The target is the archaeal large ribosomal subunit protein eL18.

Target sequence: MAKNNPNLVRLIEALKKASHENGAPIWRDIADGLEKPSSRWAEVNLGELERIVEEGETVVIPGKLLGGGNITKAVTVASYRCSGEAKRKLEGAGGRAITLLDLLGSNPTGTEVRVMR

Starting binder sequence: DEERVRELLRILRDFARELLALAERMPNAERYRERARRMIEAALRLIEFGVEQGDYDRVRRILEARRARMISRMRRALAQ

Structure prediction before any mutation:
């Protein structure tokens, strides 16, 4: 279970530090998810977002956003990986695909963010 | 075409006015104004993407459904 990607290691460390500094367990939860082997990371398709989330919500995924299904809701999604198809469909509904560090920077306490696995 | 774009923008204008009017009636109006602004921006992105792709009917359907869901949700929240 080696983490050979220094950018991933730095991201995990930043999330753990932010969780402690902001009293926000959500960032530690995401960091723990990314410490798993990548084969065990969350994989969430757009169809699942469409069924579960409300218009305008912000979602964080400790893993991958995939392009399966359709989306008509405007959702902001932060993930570690985002397929090109997922990004295109999400943006086509007026949503946004952003990085985990983008979300951390704009919302350090993690309020009103839904975690999906 | 230009007429379809004008129609989408008219729908957006009416949507934006309704959202902002409801936001002002909420007890925490500043929070709801900010959410309304984000949703107006999201609707602009939807229209821009759809016009680029020629998907006017899809965009109209999505925008109308979004308007209905959001206005209904805000009116329920206001009644509570």
């Amino acid at each position: 279970m080696a983490k050979n990607n220094p950018n991933l290691v730095r991201l995990i460390e930043a999330l753990k530090k932010a969780s402690h500094e902001n009293g926000a367990p959500i960032w530690r939860d995401i960091a723990d998810g990314l410490e798993k082997p990548s084969s065990r990371w969350a994989e969430v398709n757009l169809g699942e977002l469409e069924r579960i989330v409300e218009e305008g919500e912000t979602v964080v995924i400790p893993g991958k956003l995939l392009g399966g299904g359709n989306i008509t809701k405007a959702v902001t999604v932060a993930s570690y990986r985002c397929s090109g198809e997922a990004k295109r469909k999400l943006e086509g509904a007026g949503g946004r695909a952003i990085t985990l560090l983008d979300l951390l920077g704009s919302n350090p306490t993690g309020t009103e963010v839904r975690v999906m696995r | 075409d230009e007429e379809r774009v004008r129609e989408l923008l008219r729908i957006l204008r009416d949507f934006a006015r309704e959202l902002l009017a409801l936001a002002e009636r909420m007890p925490n109006a500043e929070r709801y104004r900010e959410r309304a602004r984000r949703m107006i921006e999201a609707a602009l992105r939807l229209i821009e993407f759809g016009v680029e792709q020629g998907d006017y009917d899809r965009v109209r359907r999505i925008l109308e459904a979004r308007r209905a869901r959001m206005i209904s949700r805000m009116r329920r929240a206001l009644a509570q």

All structures and outcomes described here are computed predictions, with no laboratory measurement behind them.

The first mutant, L46I, alters a leucine in the binder's second helix that rests against target A93. Should the binder carry L46I, its affinity for the target is predicted to fall steeply. No reliable complex emerges, and the starting design remains the template. Isoleucine is equally hydrophobic but branches nearer the backbone, so this contact may depend on shape.

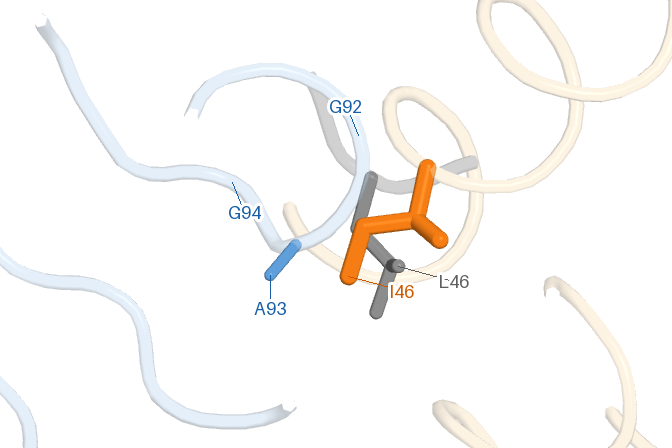
L46I beside target G92, A93 and G94, with the old side chain gray, the new one orange and target residues blue. These views use one predicted model apiece and draw its polar contacts as dashes; only those that persist from model to model count as bonds in the text.

Also in the second helix, A42 grazes target A74 and G94. Introduced into the binder, A42S gives a predicted affinity that is severely compromised. The binder cannot be placed with confidence, perhaps because a hydroxyl is poorly accommodated in this close, largely nonpolar spot.

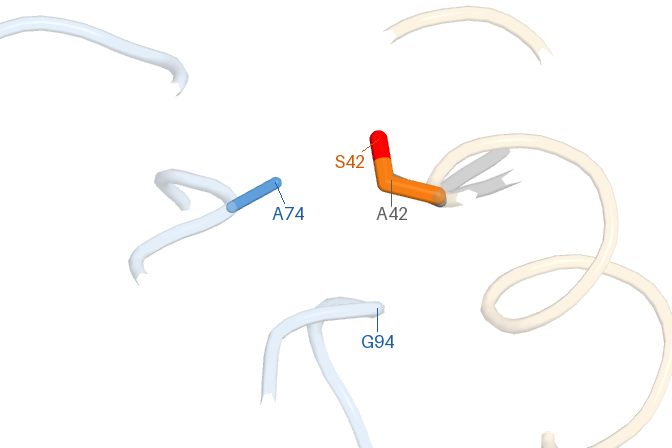
A42S with target A74 and G94.

R45T replaces a binder arginine that hydrogen-bonds to the backbone of target G94 and lies against G94 and R96. For modelled binding to the target, R45T is highly detrimental. The binding mode becomes uncertain, and threonine is probably too short to reach the backbone that arginine engages.

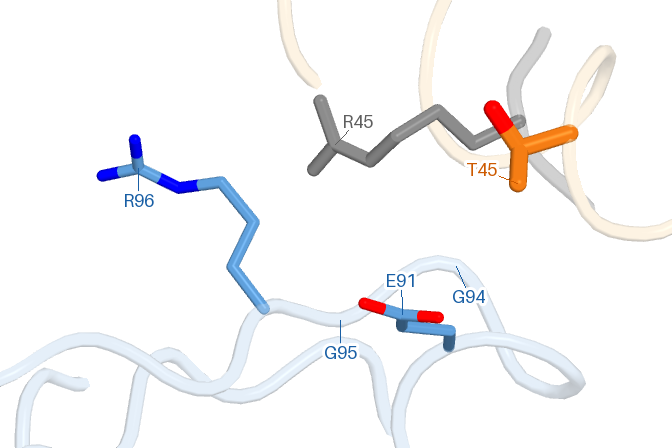
R45T with target E91, G94, G95 and R96.

In the binder's third helix, R69 forms a salt bridge with target E55, and the next mutant carries R69Q. This edit is predicted to reduce binding sharply, leaving no dependable complex. Glutamine can still hydrogen-bond, which suggests that the acidic loop needs arginine's charge or reach.

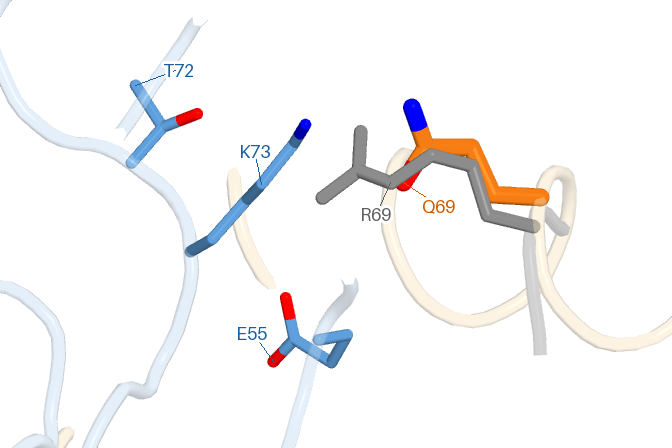
R69Q with target E55, T72 and K73.

R31L/R45L/R58F exchanges three binder arginines for hydrophobic residues. R31 pairs with target E112, R45 bonds to the G94 backbone, and R58 brushes G92. With these edits applied, modelled binding is greatly reduced, and no convincing arrangement is found. Losing the polar contacts is a plausible cause, although the individual effects cannot be separated.

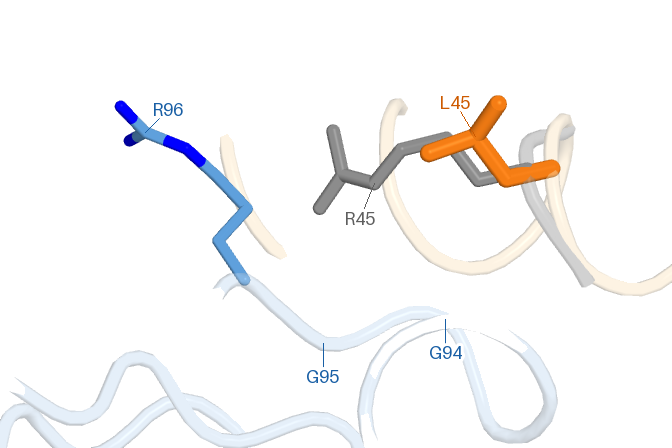
R45L with target G94, G95 and R96.

I62M/R73P alters the third helix, where I62 sits against target T72 and R73 forms a salt bridge with target E54. It would seem from the prediction that this pair leaves affinity far lower, with the binder's position unresolved. Proline removes the charge and tends to disrupt helices, but the more flexible methionine may share responsibility.

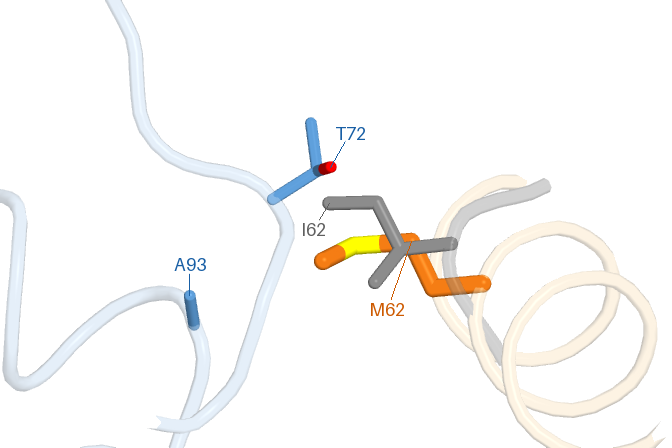
I62M with target T72 and A93.

E48A/R73K combines an edit at binder E48, which has no persistent target contact, with another substitution of the arginine facing target E54. Should the binder carry both, its affinity is expected to rise, and this mutant becomes the template. Binder K73 preserves the salt bridge, while A48 stays clear of the target. The contacts do not explain the gain, though alanine may favor the helix, and losing a negative charge may help near an acidic surface.

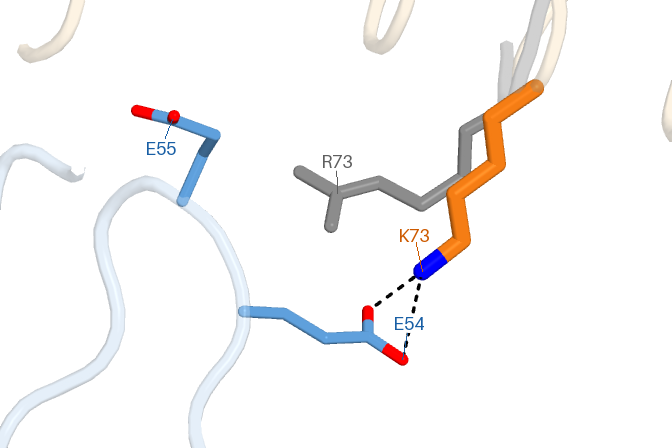
Binder R73K with target E54 and E55.

In R35K/A42S/A68D, binder R35 lightly touches target E55, A42 skims A74 and G94, and A68 has no stable contact. Introduced into the template, these edits give a predicted affinity that is compromised, so they are not kept. K35 loses the contact with E55, D68 makes none, and S42 retains alanine's light contacts. Serine can therefore fit in this background, although it again accompanies a loss, here one that any of the edits could cause.

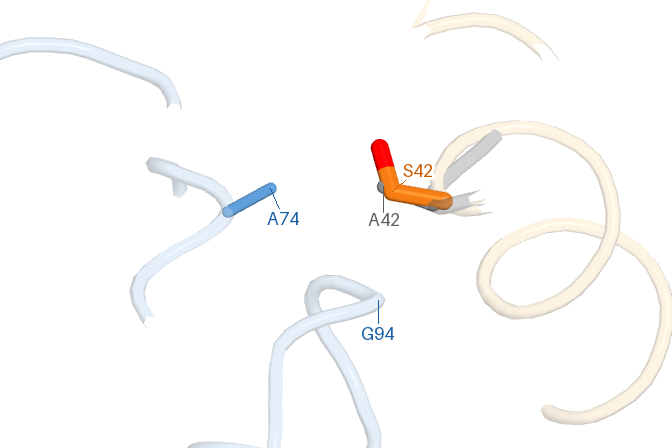
A42S with target A74 and G94.

Y32E/R58Q/A65L changes two binder residues without lasting target contacts, Y32 and A65, along with R58, which in the current template hydrogen-bonds to the backbone of target G92. For predicted binding, the combination is beneficial, and it becomes the template. Q58 gives up the hydrogen bond, E32 makes no steady contact, and L65 just reaches target T72. Elsewhere, binder M39 now meets target G56, while binder R69 gains a salt bridge with E50 and settles against E55. Leucine, one helical turn from R69, may help position it, but no edit is tested alone.

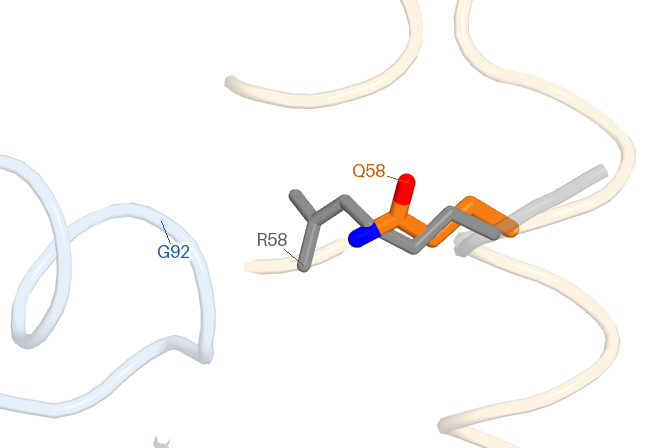
R58Q with target G92.

A43S adds a hydroxyl at a second-helix position with no consistent target contact. In this binder, A43S is predicted to boost binding, and it joins the template. S43 does not engage the target either, but binder M39, one turn away, shifts from target G56 to A74. The benefit is probably indirect, perhaps a small adjustment in how the helix sits.

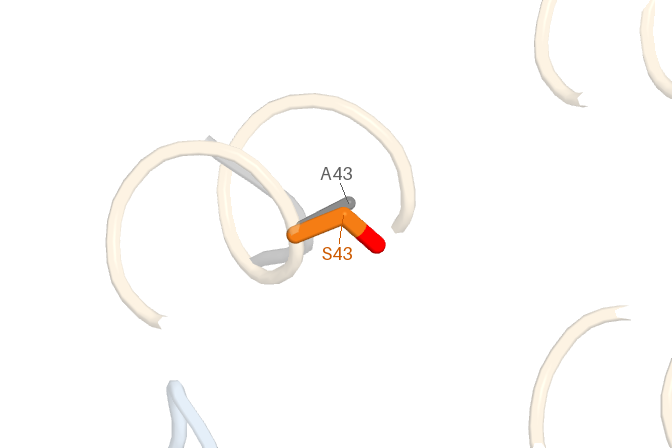
A43S, with no target residue close enough to be drawn.

A42L enlarges the binder alanine that grazes target A74 and G94. With A42L applied, modelled binding is drastically reduced. Leucine does pack against A74, but binder M39 loses its own contact there, and binder R45 loses its hydrogen bond to G94. The added bulk appears to gain one contact at the expense of its neighbors.

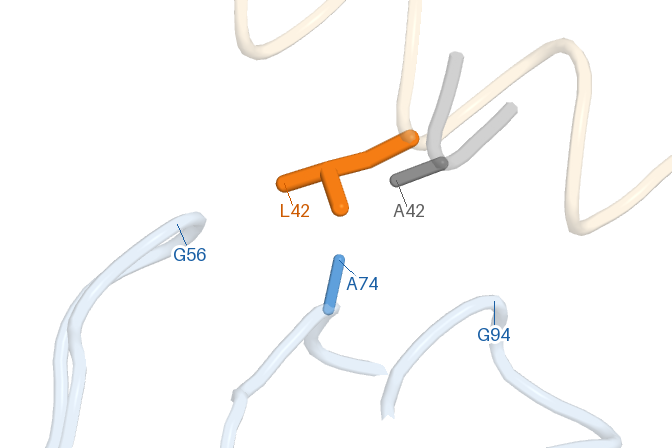
A42L with target G56, A74 and G94.

A42I places a β-branched side chain at the same site beside target A74 and G94. It would seem that A42I leaves predicted affinity much lower. Isoleucine presses against G94, while binder R45 loses both its bond to that residue and its packing with R96. Binder F49 also parts from target E91, and binder R69 comes close to the like charge of target K73. Taken together, the substitutions suggest that position 42 suits a residue both small and nonpolar.

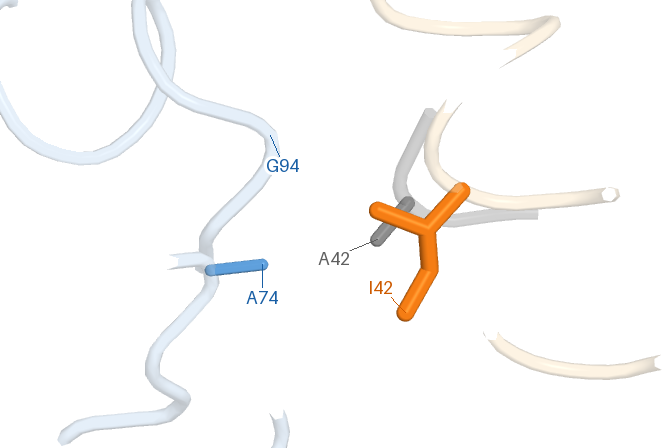
A42I with target A74 and G94.

M39E/R45Y replaces the binder methionine lying against target E55 and A74, and the arginine that engages G94 and R96. Should the binder carry this pair, its affinity is expected to fall markedly, and no trustworthy complex is obtained. Glutamate may be repelled by E55, while tyrosine, like threonine and leucine, may be unable to reproduce arginine's backbone bond. Either could account for the loss.

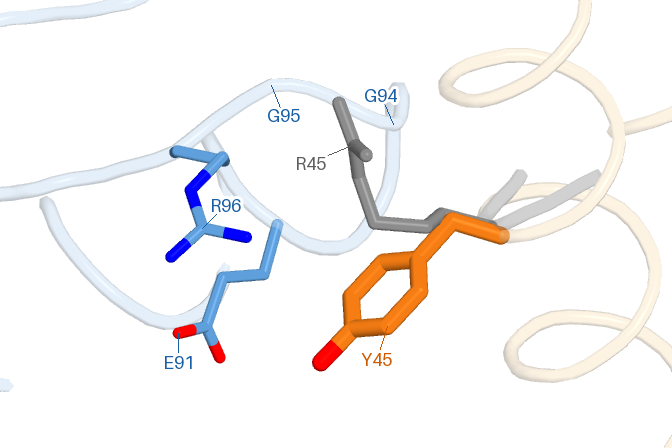
R45Y overlaid on the template's pose, with target E91, G94, G95 and R96.

I62K/M74F alters binder I62, which rests on target T72, and M74, which has no regular target contact. Introduced together, the edits give a predicted affinity that is badly compromised. K62 trades the T72 packing for a hydrogen bond to the G92 backbone, and F74 stays off the target. Binder R35 gains a salt bridge with target E112, while binder M39 leaves A74. The new polar contacts apparently do not repay the lost packing, though phenylalanine could also disturb the binder's fold.

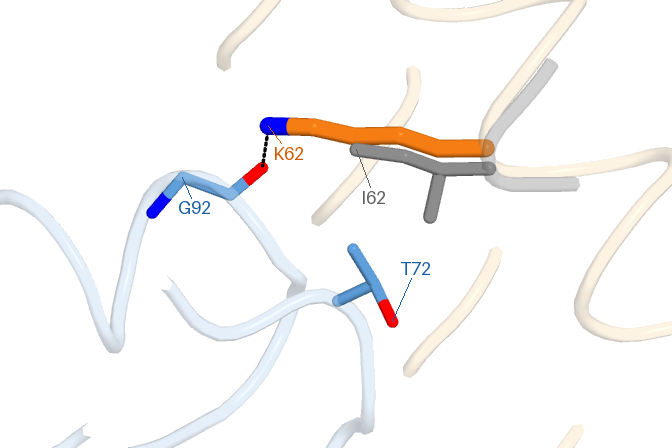
I62K with target T72 and G92.

R61K/R66K/R69Q changes three arginines in the binder's third helix. R61 only brushes target T72. R66 forms a salt bridge with E55, lies against E55 and A74, and hydrogen-bonds to the backbones of T72 and A93. R69 now pairs with E50 and E55, packs against E55 and target K73, and hydrogen-bonds to T72. For predicted binding, this combination is strongly detrimental, yielding no credible placement. R69Q was damaging alone in the starting design and may suffice here, although lysine is also unlikely to match the several simultaneous bonds of R66.

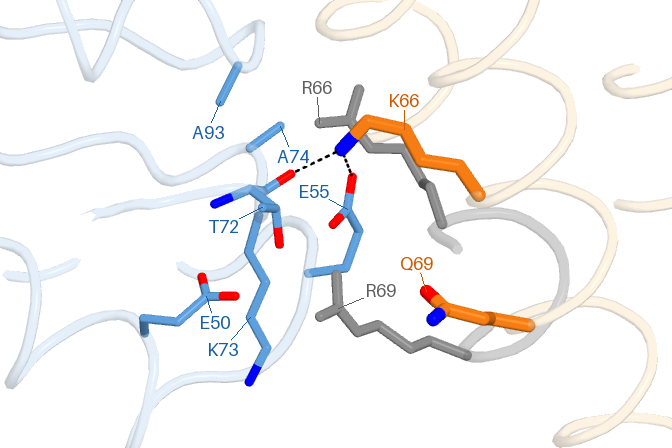
R66K and R69Q with target E50, E55, T72, K73, A74 and A93.

F49L/R66A shrinks the binder phenylalanine covering target E91 and G92, and truncates the arginine linking E55, T72, A74 and A93. These edits are predicted to reduce binding greatly, again without a well-defined complex. Alanine can make none of arginine's side-chain bonds, and leucine offers less surface than an aromatic ring, so both may contribute.

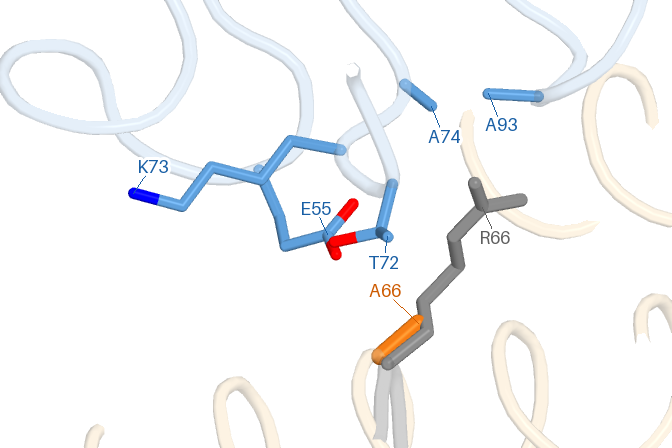
R66A overlaid on the template's pose, with target E55, T72, K73, A74 and A93.

The best design overall is the last template, Y32E/A43S/E48A/R58Q/A65L/R73K. Its interface is modelled with confidence, and it is predicted to bind far better than the starting design.

Final binder sequence: DEERVRELLRILRDFARELLALAERMPNAERERERARRMIEASLRLIAFGVEQGDYDQVRRILELRRARMISKMRRALAQ

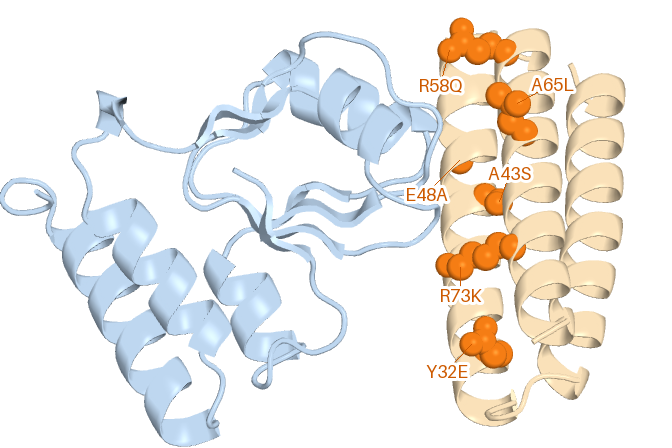
The final complex, with the target pale blue, the binder pale orange and side chains that differ from the start as orange spheres.

Against eL18, the predictions favor positive side chains facing the acidic E50, E54 and E55: arginine at binder positions 66 and 69, and a basic residue at 73, where lysine serves. They also favor arginine at 45 to reach the backbone of target G94, and the best design retains binder R31 opposite target E112. Hydrophobic packing completes the interface, with binder M39 and M70 on target E55, M39 also on A74, L46 on A93, F49 on E91 and G92, and I62 on T72. Single edits support the choices at 42, 43, 45, 46 and 69, whereas the rest are inferred from combined edits or contacts alone.

The predictions favor keeping alanine at binder position 42 and disfavor bulk there, β-branching at 46, and shorter, neutral replacements at 45 and 69. A negative charge at 39, a positive one at 62 and proline at 73 are also suspect. The predicted gains come from preserving the central contacts while adjusting the residues around them, as with serine at 43.